# A nanobody at the helical face of a RelE/ParE toxin

Let's begin with a lysine. It stands on a helix of our target, a type II toxin-antitoxin system RelE/ParE family toxin from Thomasclavelia ramosa, where CDR1, CDR2 and the framework of our starting nanobody converge on it.

Here is the target: MDLNYKIEYTDSAINDLNHIVSYLSDYGNPMIITNFKNEIKRSLDNIKFFPKSHTIVFNQHGYDYYKLIIKNYIFIYHIDENNCKIIIFRIFHELEDYQNKLGY

And here is the starting binder: QVQLVESGGGLVQPGGSLRLSCAASGFDFDITAMSWVRQAPGEGFEWVSSINILGWTRDGDSAKGRFTTSRDDAKNTLYLQMSNLQPEDTGVYYCATEYRFGGDPTFTSWGQGTQVTVSS

Co-folded model of the target and the binder:
Amino acid sequence: MDLNYKIEYTDSAINDLNHIVSYLSDYGNPMIITNFKNEIKRSLDNIKFFPKSHTIVFNQHGYDYYKLIIKNYIFIYHIDENNCKIIIFRIFHELEDYQNKLGY
Amino acid sequence: QVQLVESGGGLVQPGGSLRLSCAASGFDFDITAMSWVRQAPGEGFEWVSSINILGWTRDGDSAKGRFTTSRDDAKNTLYLQMSNLQPEDTGVYYCATEYRFGGDPTFTSWGQGTQVTVSS
Repeated sequence: MDLNYKIEYTDSAINDLNHIVSYLSDYGNPMIITNFKNEIKRSLDNIKFFPKSHTIVFNQHGYDYYKLIIKNYIFIYHIDENNCKIIIFRIFHELEDYQNKLGY
Repeated sequence: QVQLVESGGGLVQPGGSLRLSCAASGFDFDITAMSWVRQAPGEGFEWVSSINILGWTRDGDSAKGRFTTSRDDAKNTLYLQMSNLQPEDTGVYYCATEYRFGGDPTFTSWGQGTQVTVSS
């Protein structure tokens, strides 16, 4: 039986994504944004079925935080297993020092 | 040319519900972040909510727990489901295209608005 996790996101993750999309819009090529959107949708669907298949990058408050790489961006998420939720915590560019920014 | 047409406003009693729609054309709606903004009589504009290209929403303080923002990219339509409406929710409701610099939203194209009146 497959668990059907629901994707949720923090306000910080929403702001992170919106900033990335605005940055990409400055290049004026809508195909880049369309492709990014489709890659995100595919990757988020995959972690609904295989939520623990990615690298754990830190543990905090009883949660393991996983790293999901999509294009040039790193999605940090954790799993609330009791409520069948996957929480997208933050989104960083691959060149950012996200461990230092998160205090690790 | 960007066109945004709001509809669904009207007169309701306190505690009532309304569903606003915004029909969009002239741009790539499915890759554009959208917002609802309102203006009460004699006041400035108040941000109500935003929804990004993945359907992730943020609500302003006045909307939390009462309003639900959604989008249908296949129909190029933005929605605002309002419940438990109160007289202070009276105003003109606009949909707008959203663009962000450094985390600050800028609303670049606006509809004509739809009037919502909450009164006994």

Every structure and binding effect I describe is computed, and none is measured. Numbering is sequential along each chain.

That lysine is K37. It hydrogen-bonds to the backbone of binder residues D30 and I53 and forms a salt bridge with the binder's D73. We compare each mutant with the baseline, the best design so far. Swaps are always in the binder, and the residues they touch belong to the target.

## I53L

In CDR2, I53 rests against the target's V21 and K37. With I53L, the binder is predicted to grip better, and this mutant becomes the baseline. Leucine keeps those contacts and reaches L17, while the binder's D28 settles against P30. Moving the side chain's branch point may ease the fit, though that advantage could depend on the surrounding residues.

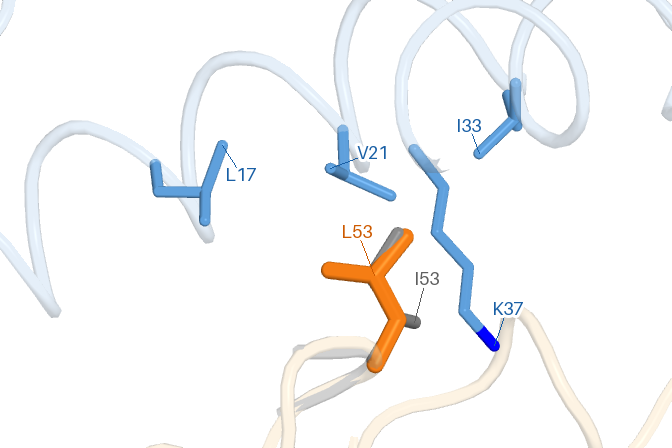
I53L beside target L17, V21, I33 and K37, with the old side chain gray, the new one orange and target residues blue. These views use one predicted model apiece and draw its polar contacts as dashes; the text follows the consensus of the predictions, so the two can differ.

## L54W

Next door, L54 sits against the target's L17, I40 and K41. In the prediction, L54W falls far behind the baseline. No reliable bound structure emerges, so I can only infer that tryptophan is too bulky for this space between helices.

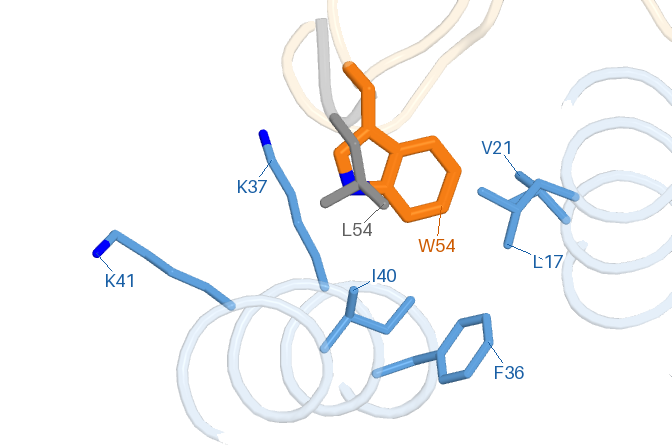
L54W with target L17, V21, F36, K37, I40 and K41.

## D28M

In CDR1, D28 leans on the target's P30. D28M gives essentially no change in computed affinity, so we keep aspartate. Methionine touches the same proline, suggesting that this contact is indifferent to charge.

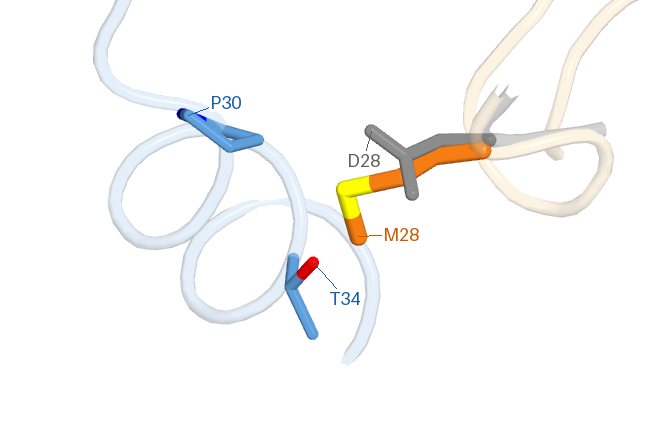
D28M near target P30 and T34.

## Y99R and R100W

Now to CDR3. Y99 hydrogen-bonds to the target's D26, while R100 lies against N18 and bonds to S22 through its backbone. In this model, the pair of swaps leaves the binder better at binding, and both go forward.

R99 forms a salt bridge with D26. W100 covers N15 and N18 and keeps the backbone bond, and the binder's W56 gains a hydrogen bond to Y9. Charge pairing or the broad ring could help, but this mutant cannot separate them.

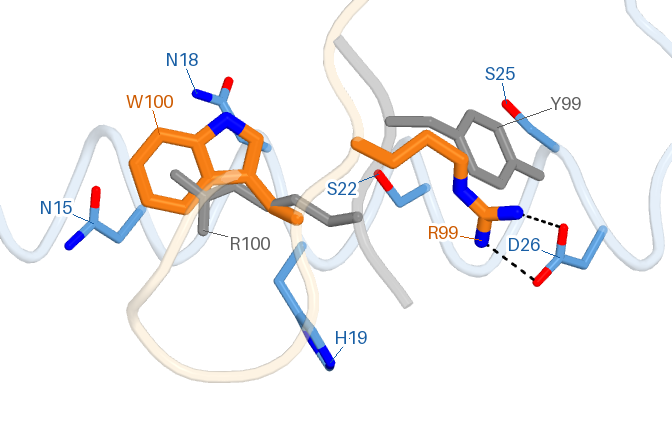
Y99R and R100W with target N15, N18, H19, S22, S25 and D26.

## N52Y and R99K

N52, in CDR2, hydrogen-bonds to the target's N18, and R99 pairs with D26. Swapping both doesn't appreciably move predicted binding, so the baseline stays.

Y52 lies against I14 and N18, while K99 finds no lasting partner. The binder's D30 trades its backbone bond to K37 for a salt bridge, L53 shifts from V21 to I33 and loses its own bond to K37, and W56 reaches A13. Gains and losses may cancel.

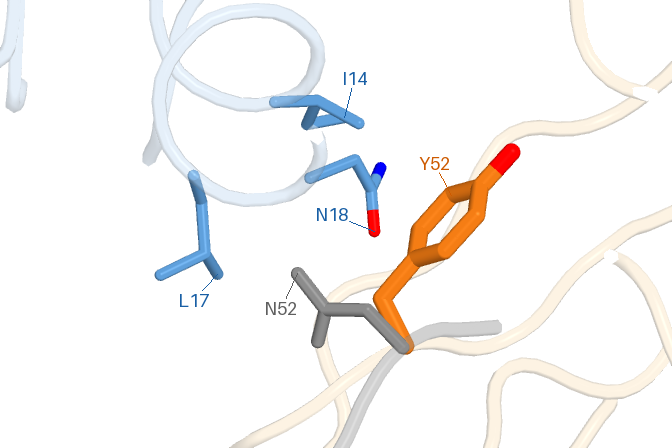
N52Y beside target I14, L17 and N18.

## T57S

T57, also in CDR2, only grazes the target's I14. My expectation from the model is that T57S leaves binding unchanged, and we keep threonine. Serine is just as peripheral, so the missing methyl group probably has little to do here.

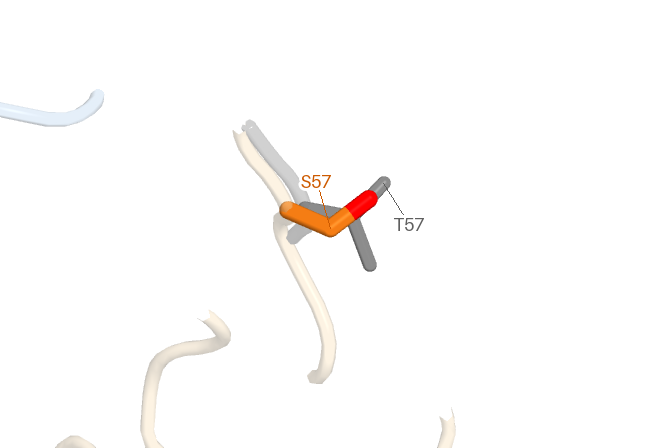
T57S, with no target residue close enough to be drawn.

## R58L and E98S

R58, in CDR2, lies on the target's I14 and hydrogen-bonds to N15, while E98, in CDR3, just brushes N18. With these swaps, the binder is predicted to hold the target better, and both join the baseline.

L58 nestles against D11 and I14, and S98 has no persistent contact. Elsewhere in CDR3, R99 bonds to S25, W100 moves from N15 to H19, and the backbone of G102 bonds to H19. Leucine may suit the nonpolar I14, or losing glutamate may let the loop settle; we cannot credit either alone.

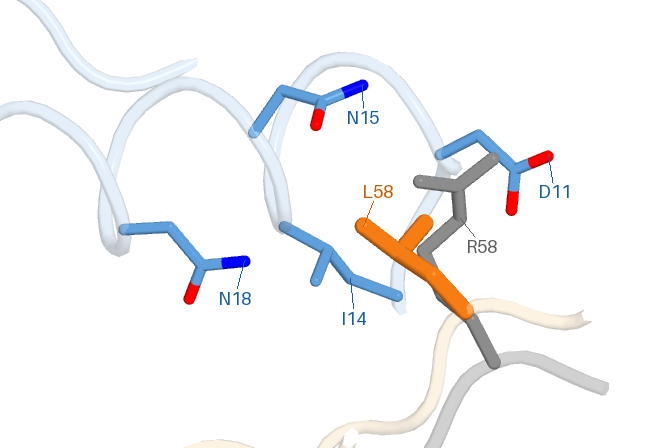
R58L with target D11, I14, N15 and N18.

## W100L

W100 now spans the target's N18 and H19, with its backbone bonded to S22. W100L underperforms the baseline in the prediction. Leucine retains only N18, and the bonds from binder R99 to S25 and G102 to H19 disappear. A flat aromatic ring probably covers this helix surface in a way leucine cannot.

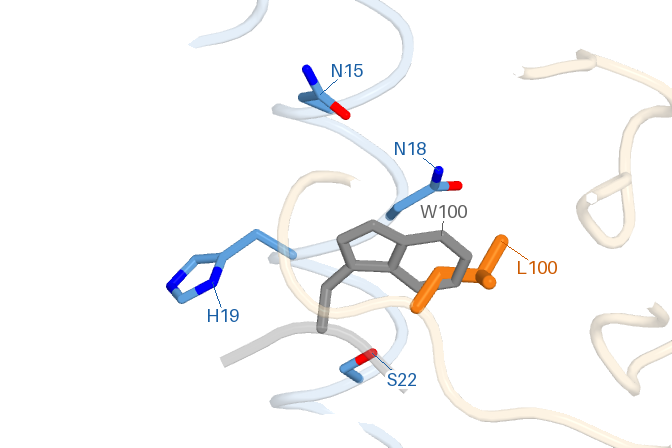
W100L with target N15, N18, H19 and S22.

## D30E and F101Y

D30, in CDR1, bonds to the target's K37 through its backbone, and F101, in CDR3, skims H19, S22 and D26. This mutant shows no real change in computed affinity and is set aside.

E30 keeps the backbone bond, which needs no particular side chain. Y101 rests on D26 and hydrogen-bonds to it, but R99 exchanges its bonds to S22 and S25 for simple packing. That may be an even trade.

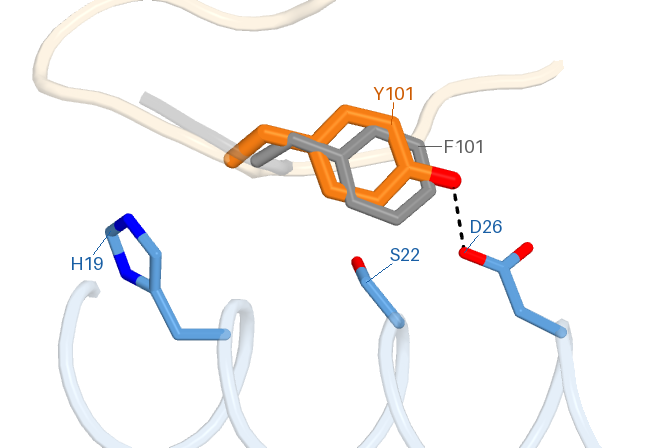
F101Y near target H19, S22 and D26.

## I31L

In CDR1, I31 fits against the target's P30, I33 and T34. In this model, I31L leaves the binder no better or worse at binding, so isoleucine stays. Leucine covers the same patch, which seems to accept either shape. The binder's R99 loses its bond to S25, apparently at little cost.

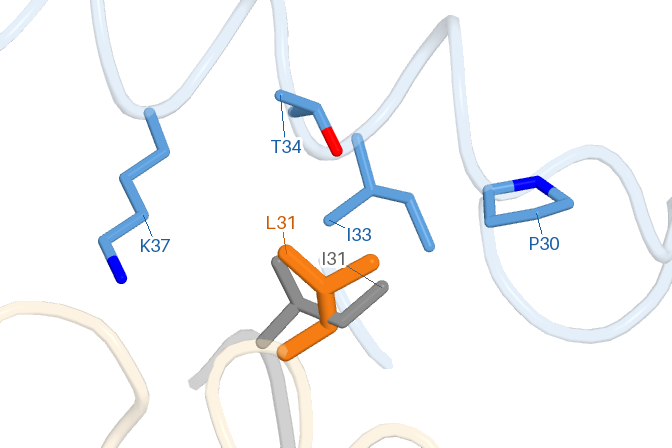
I31L with target P30, I33, T34 and K37.

## N52W and L58S

Back in CDR2, N52 bonds to the target's N18, and L58 touches D11 and I14. Changing them together severely impairs predicted binding. The model finds no dependable arrangement of the complex. Tryptophan may crowd a position that accommodated tyrosine, or serine may give up useful packing, and either could be responsible.

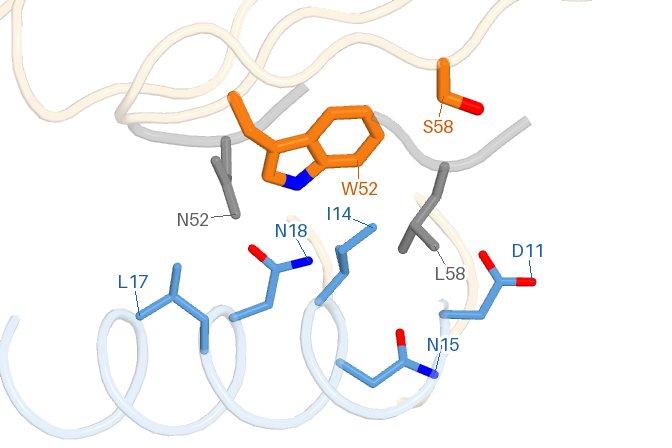
N52W and L58S with target D11, I14, N15, L17 and N18.

## D28E and W100Q

D28 now makes only glancing contact with the target's P30, while W100 covers N18 and H19 and bonds to S22. My reading of the prediction is that this pair weakens binding.

E28 rests on P30. Q100 hydrogen-bonds to N15 and N18 but gives up the H19 packing and the S22 bond, and R99 lets go of S25. I suspect the missing ring, since leucine here also fares worse, though the second swap leaves some doubt.

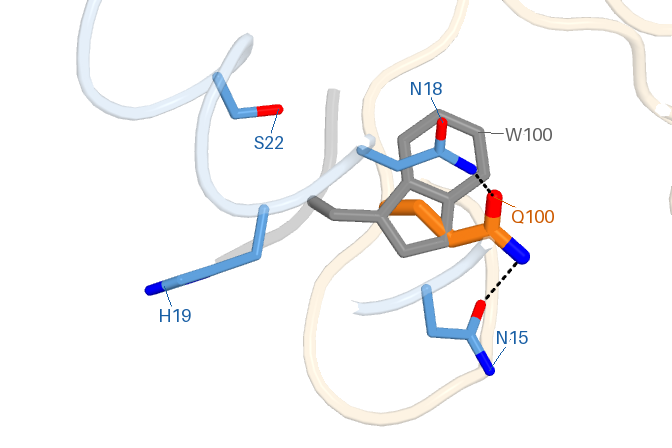
W100Q with target N15, N18, H19 and S22.

## L53T and L58P

L53 lies against the target's V21 and K37, bonding to the latter through its backbone, and L58 meets D11 and I14. With these swaps, the binder is predicted to grip far worse, and no trustworthy complex emerges. Threonine offers less nonpolar surface, and proline could distort the backbone, but we cannot tell which matters.

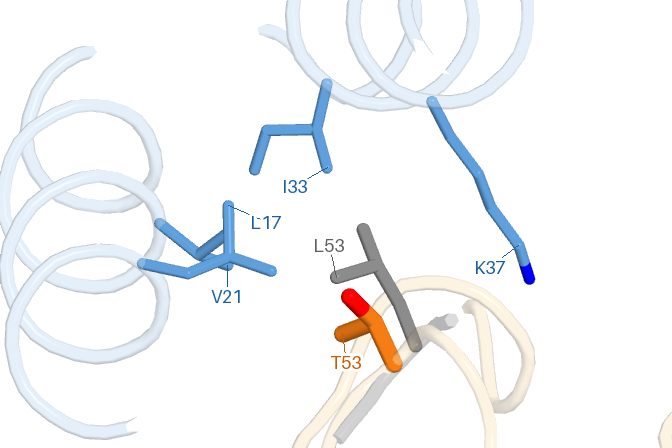
L53T with target L17, V21, I33 and K37.

## R99Y and F101M

R99 bonds to the target's S25 and the backbone of S22 and pairs with D26; F101 lightly touches H19, S22 and D26. The double mutant roughly matches the baseline in the prediction and is not kept. Y99 rests on S22, and M101 hardly reaches H19. Arginine's polar network therefore looks replaceable, perhaps because water competes for such bonds.

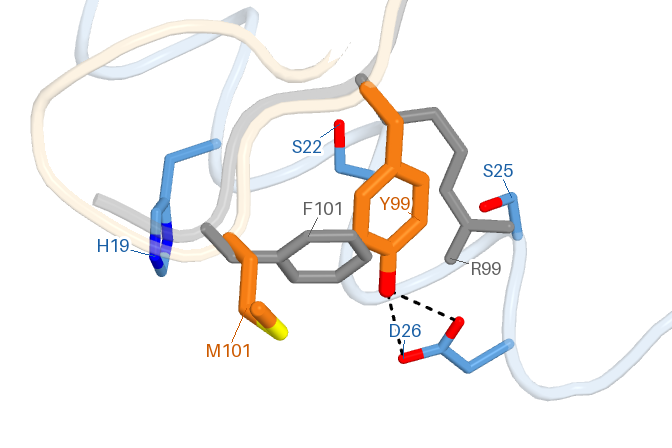
R99Y and F101M with target H19, S22, S25 and D26.

## W100I

We return to W100, with its ring on the target's N18 and H19 and its backbone bonded to S22. W100I brings a loss in computed affinity. Isoleucine keeps N18 and the backbone bond but misses H19. The binder's F101 moves onto that histidine, while the bonds from R99 to S25 and G102 to H19 vanish. Being hydrophobic seems insufficient here.

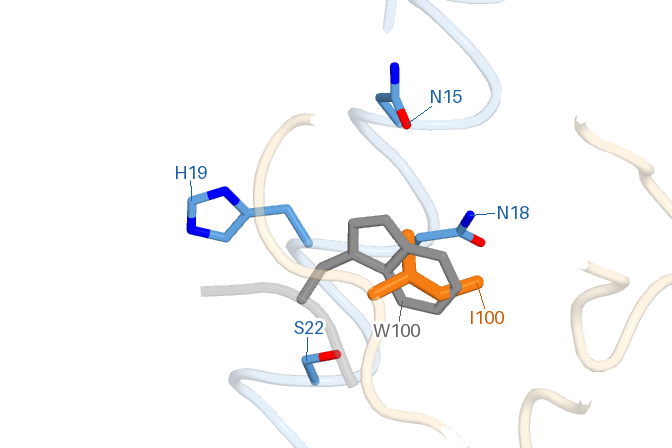
W100I with target N15, N18, H19 and S22.

## R99Y and W100Y

R99 engages the target's S22, S25 and D26, and W100 engages N18, H19 and S22. In this model, tyrosine at both positions leaves binding about where it is, so the baseline stands. Y99 lies on S22 and D26 and hydrogen-bonds to D26. Y100 reproduces tryptophan's contacts, supporting the inference that an aromatic face is what counts.

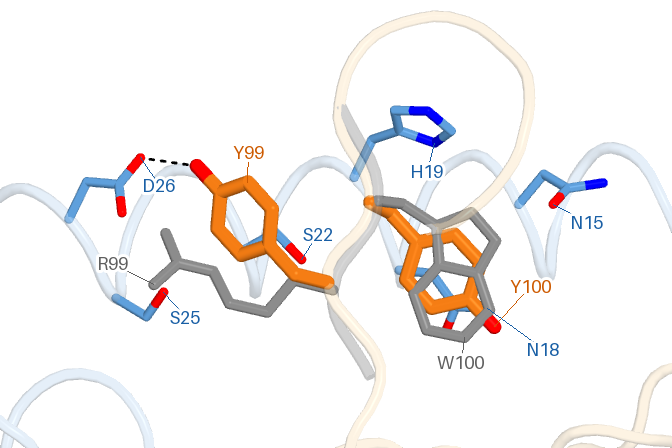
R99Y and W100Y with target N15, N18, H19, S22, S25 and D26.

## L53I

L53 touches the target's V21 and K37, with a backbone bond to the lysine. Restoring isoleucine hardly moves predicted binding, and we keep leucine. The contacts are the same for both. Leucine's earlier advantage may depend on context, since it no longer packs against L17 in this baseline.

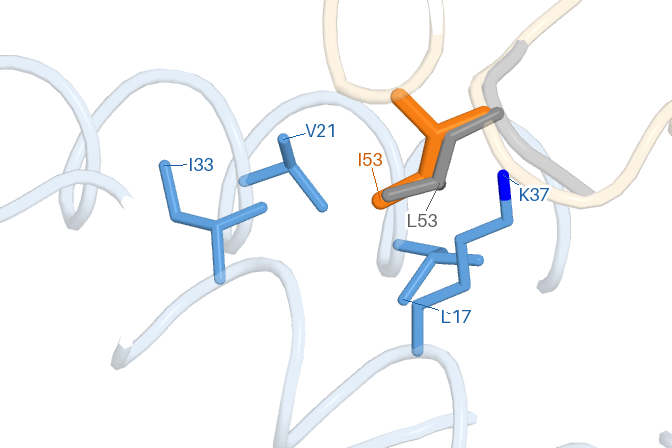
L53I with target L17, V21, I33 and K37.

## N52S and W56Y

N52 bonds to the target's N18. W56, also in CDR2, reaches I14 and L17 on a helix and Y9 and I91 on strands, hydrogen-bonding to Y9. My expectation from the model is that these swaps weaken binding.

S52 only skirts L17 and N18. Y56 keeps its packing on Y9 and I14 but loses L17, I91 and the hydrogen bond, although binder L53 picks up L17 and L54 picks up K37. Both replacements are smaller, and either may leave the interface underfilled.

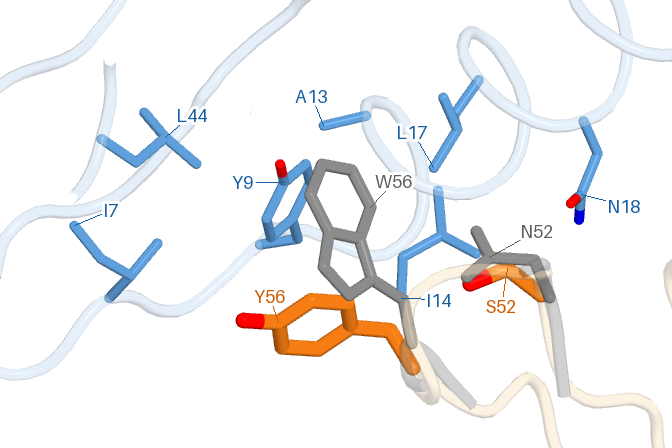
N52S and W56Y with target I7, Y9, A13, I14, L17, N18 and L44.

## D28I

D28 sits at the fringe of the target's P30. With D28I, the binder is predicted to grip about the same, so aspartate stays. Isoleucine packs against the proline, but as with methionine, this edge contact seems to add little.

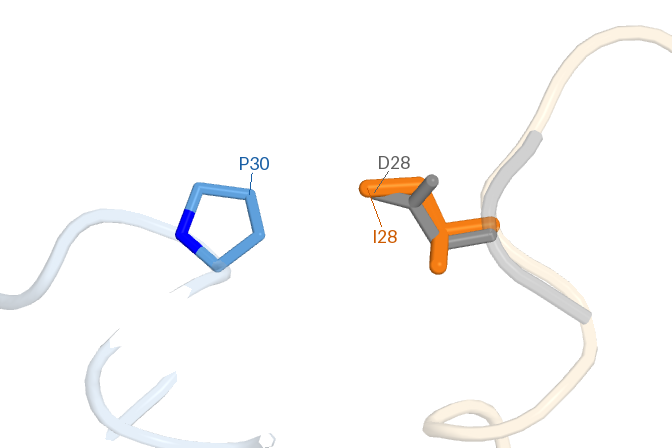
D28I beside target P30.

## What this target wants

The best design carries I53L, R58L, E98S, Y99R and R100W. It is predicted to bind far better than the start, with a confidently modelled interface.

Its sequence is: QVQLVESGGGLVQPGGSLRLSCAASGFDFDITAMSWVRQAPGEGFEWVSSINLLGWTLDGDSAKGRFTTSRDDAKNTLYLQMSNLQPEDTGVYYCATSRWFGGDPTFTSWGQGTQVTVSS

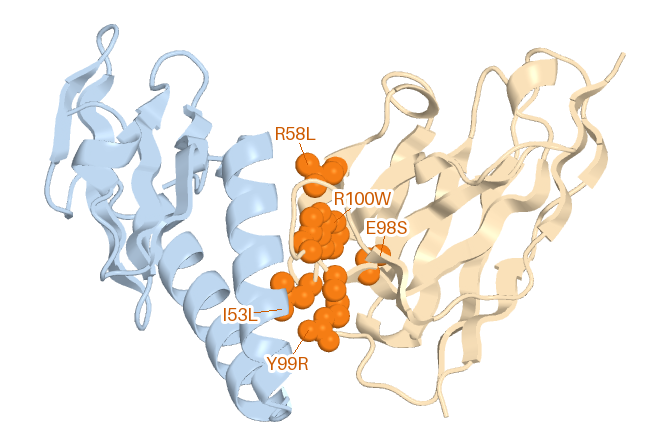
The final complex, with the target pale blue, the binder pale orange and side chains that differ from the start as orange spheres.

The predictions favor a nonpolar core in CDR2: leucine or isoleucine at 53 against the target's V21, leucine at 54 among L17, I40 and K41, and tryptophan at 56 reaching Y9 and I91. Binder N52 bonding to N18 and L58 covering I14 complete that patch, although the evidence for 52, 56 and 58 comes from paired swaps. Our opening lysine, K37, remains held by the binder's D73 and the backbones of D30 and L53, with isoleucine or leucine at 31 nearby.

In CDR3, they favor an aromatic ring at 100, tryptophan or tyrosine, across the target's N18 and H19. Binder positions 28, 30, 57, 99 and 101 look more forgiving. The models argue against tryptophan at 54, against aliphatic side chains and probably glutamine at 100, and against the pairs N52W with L58S, L53T with L58P, and N52S with W56Y.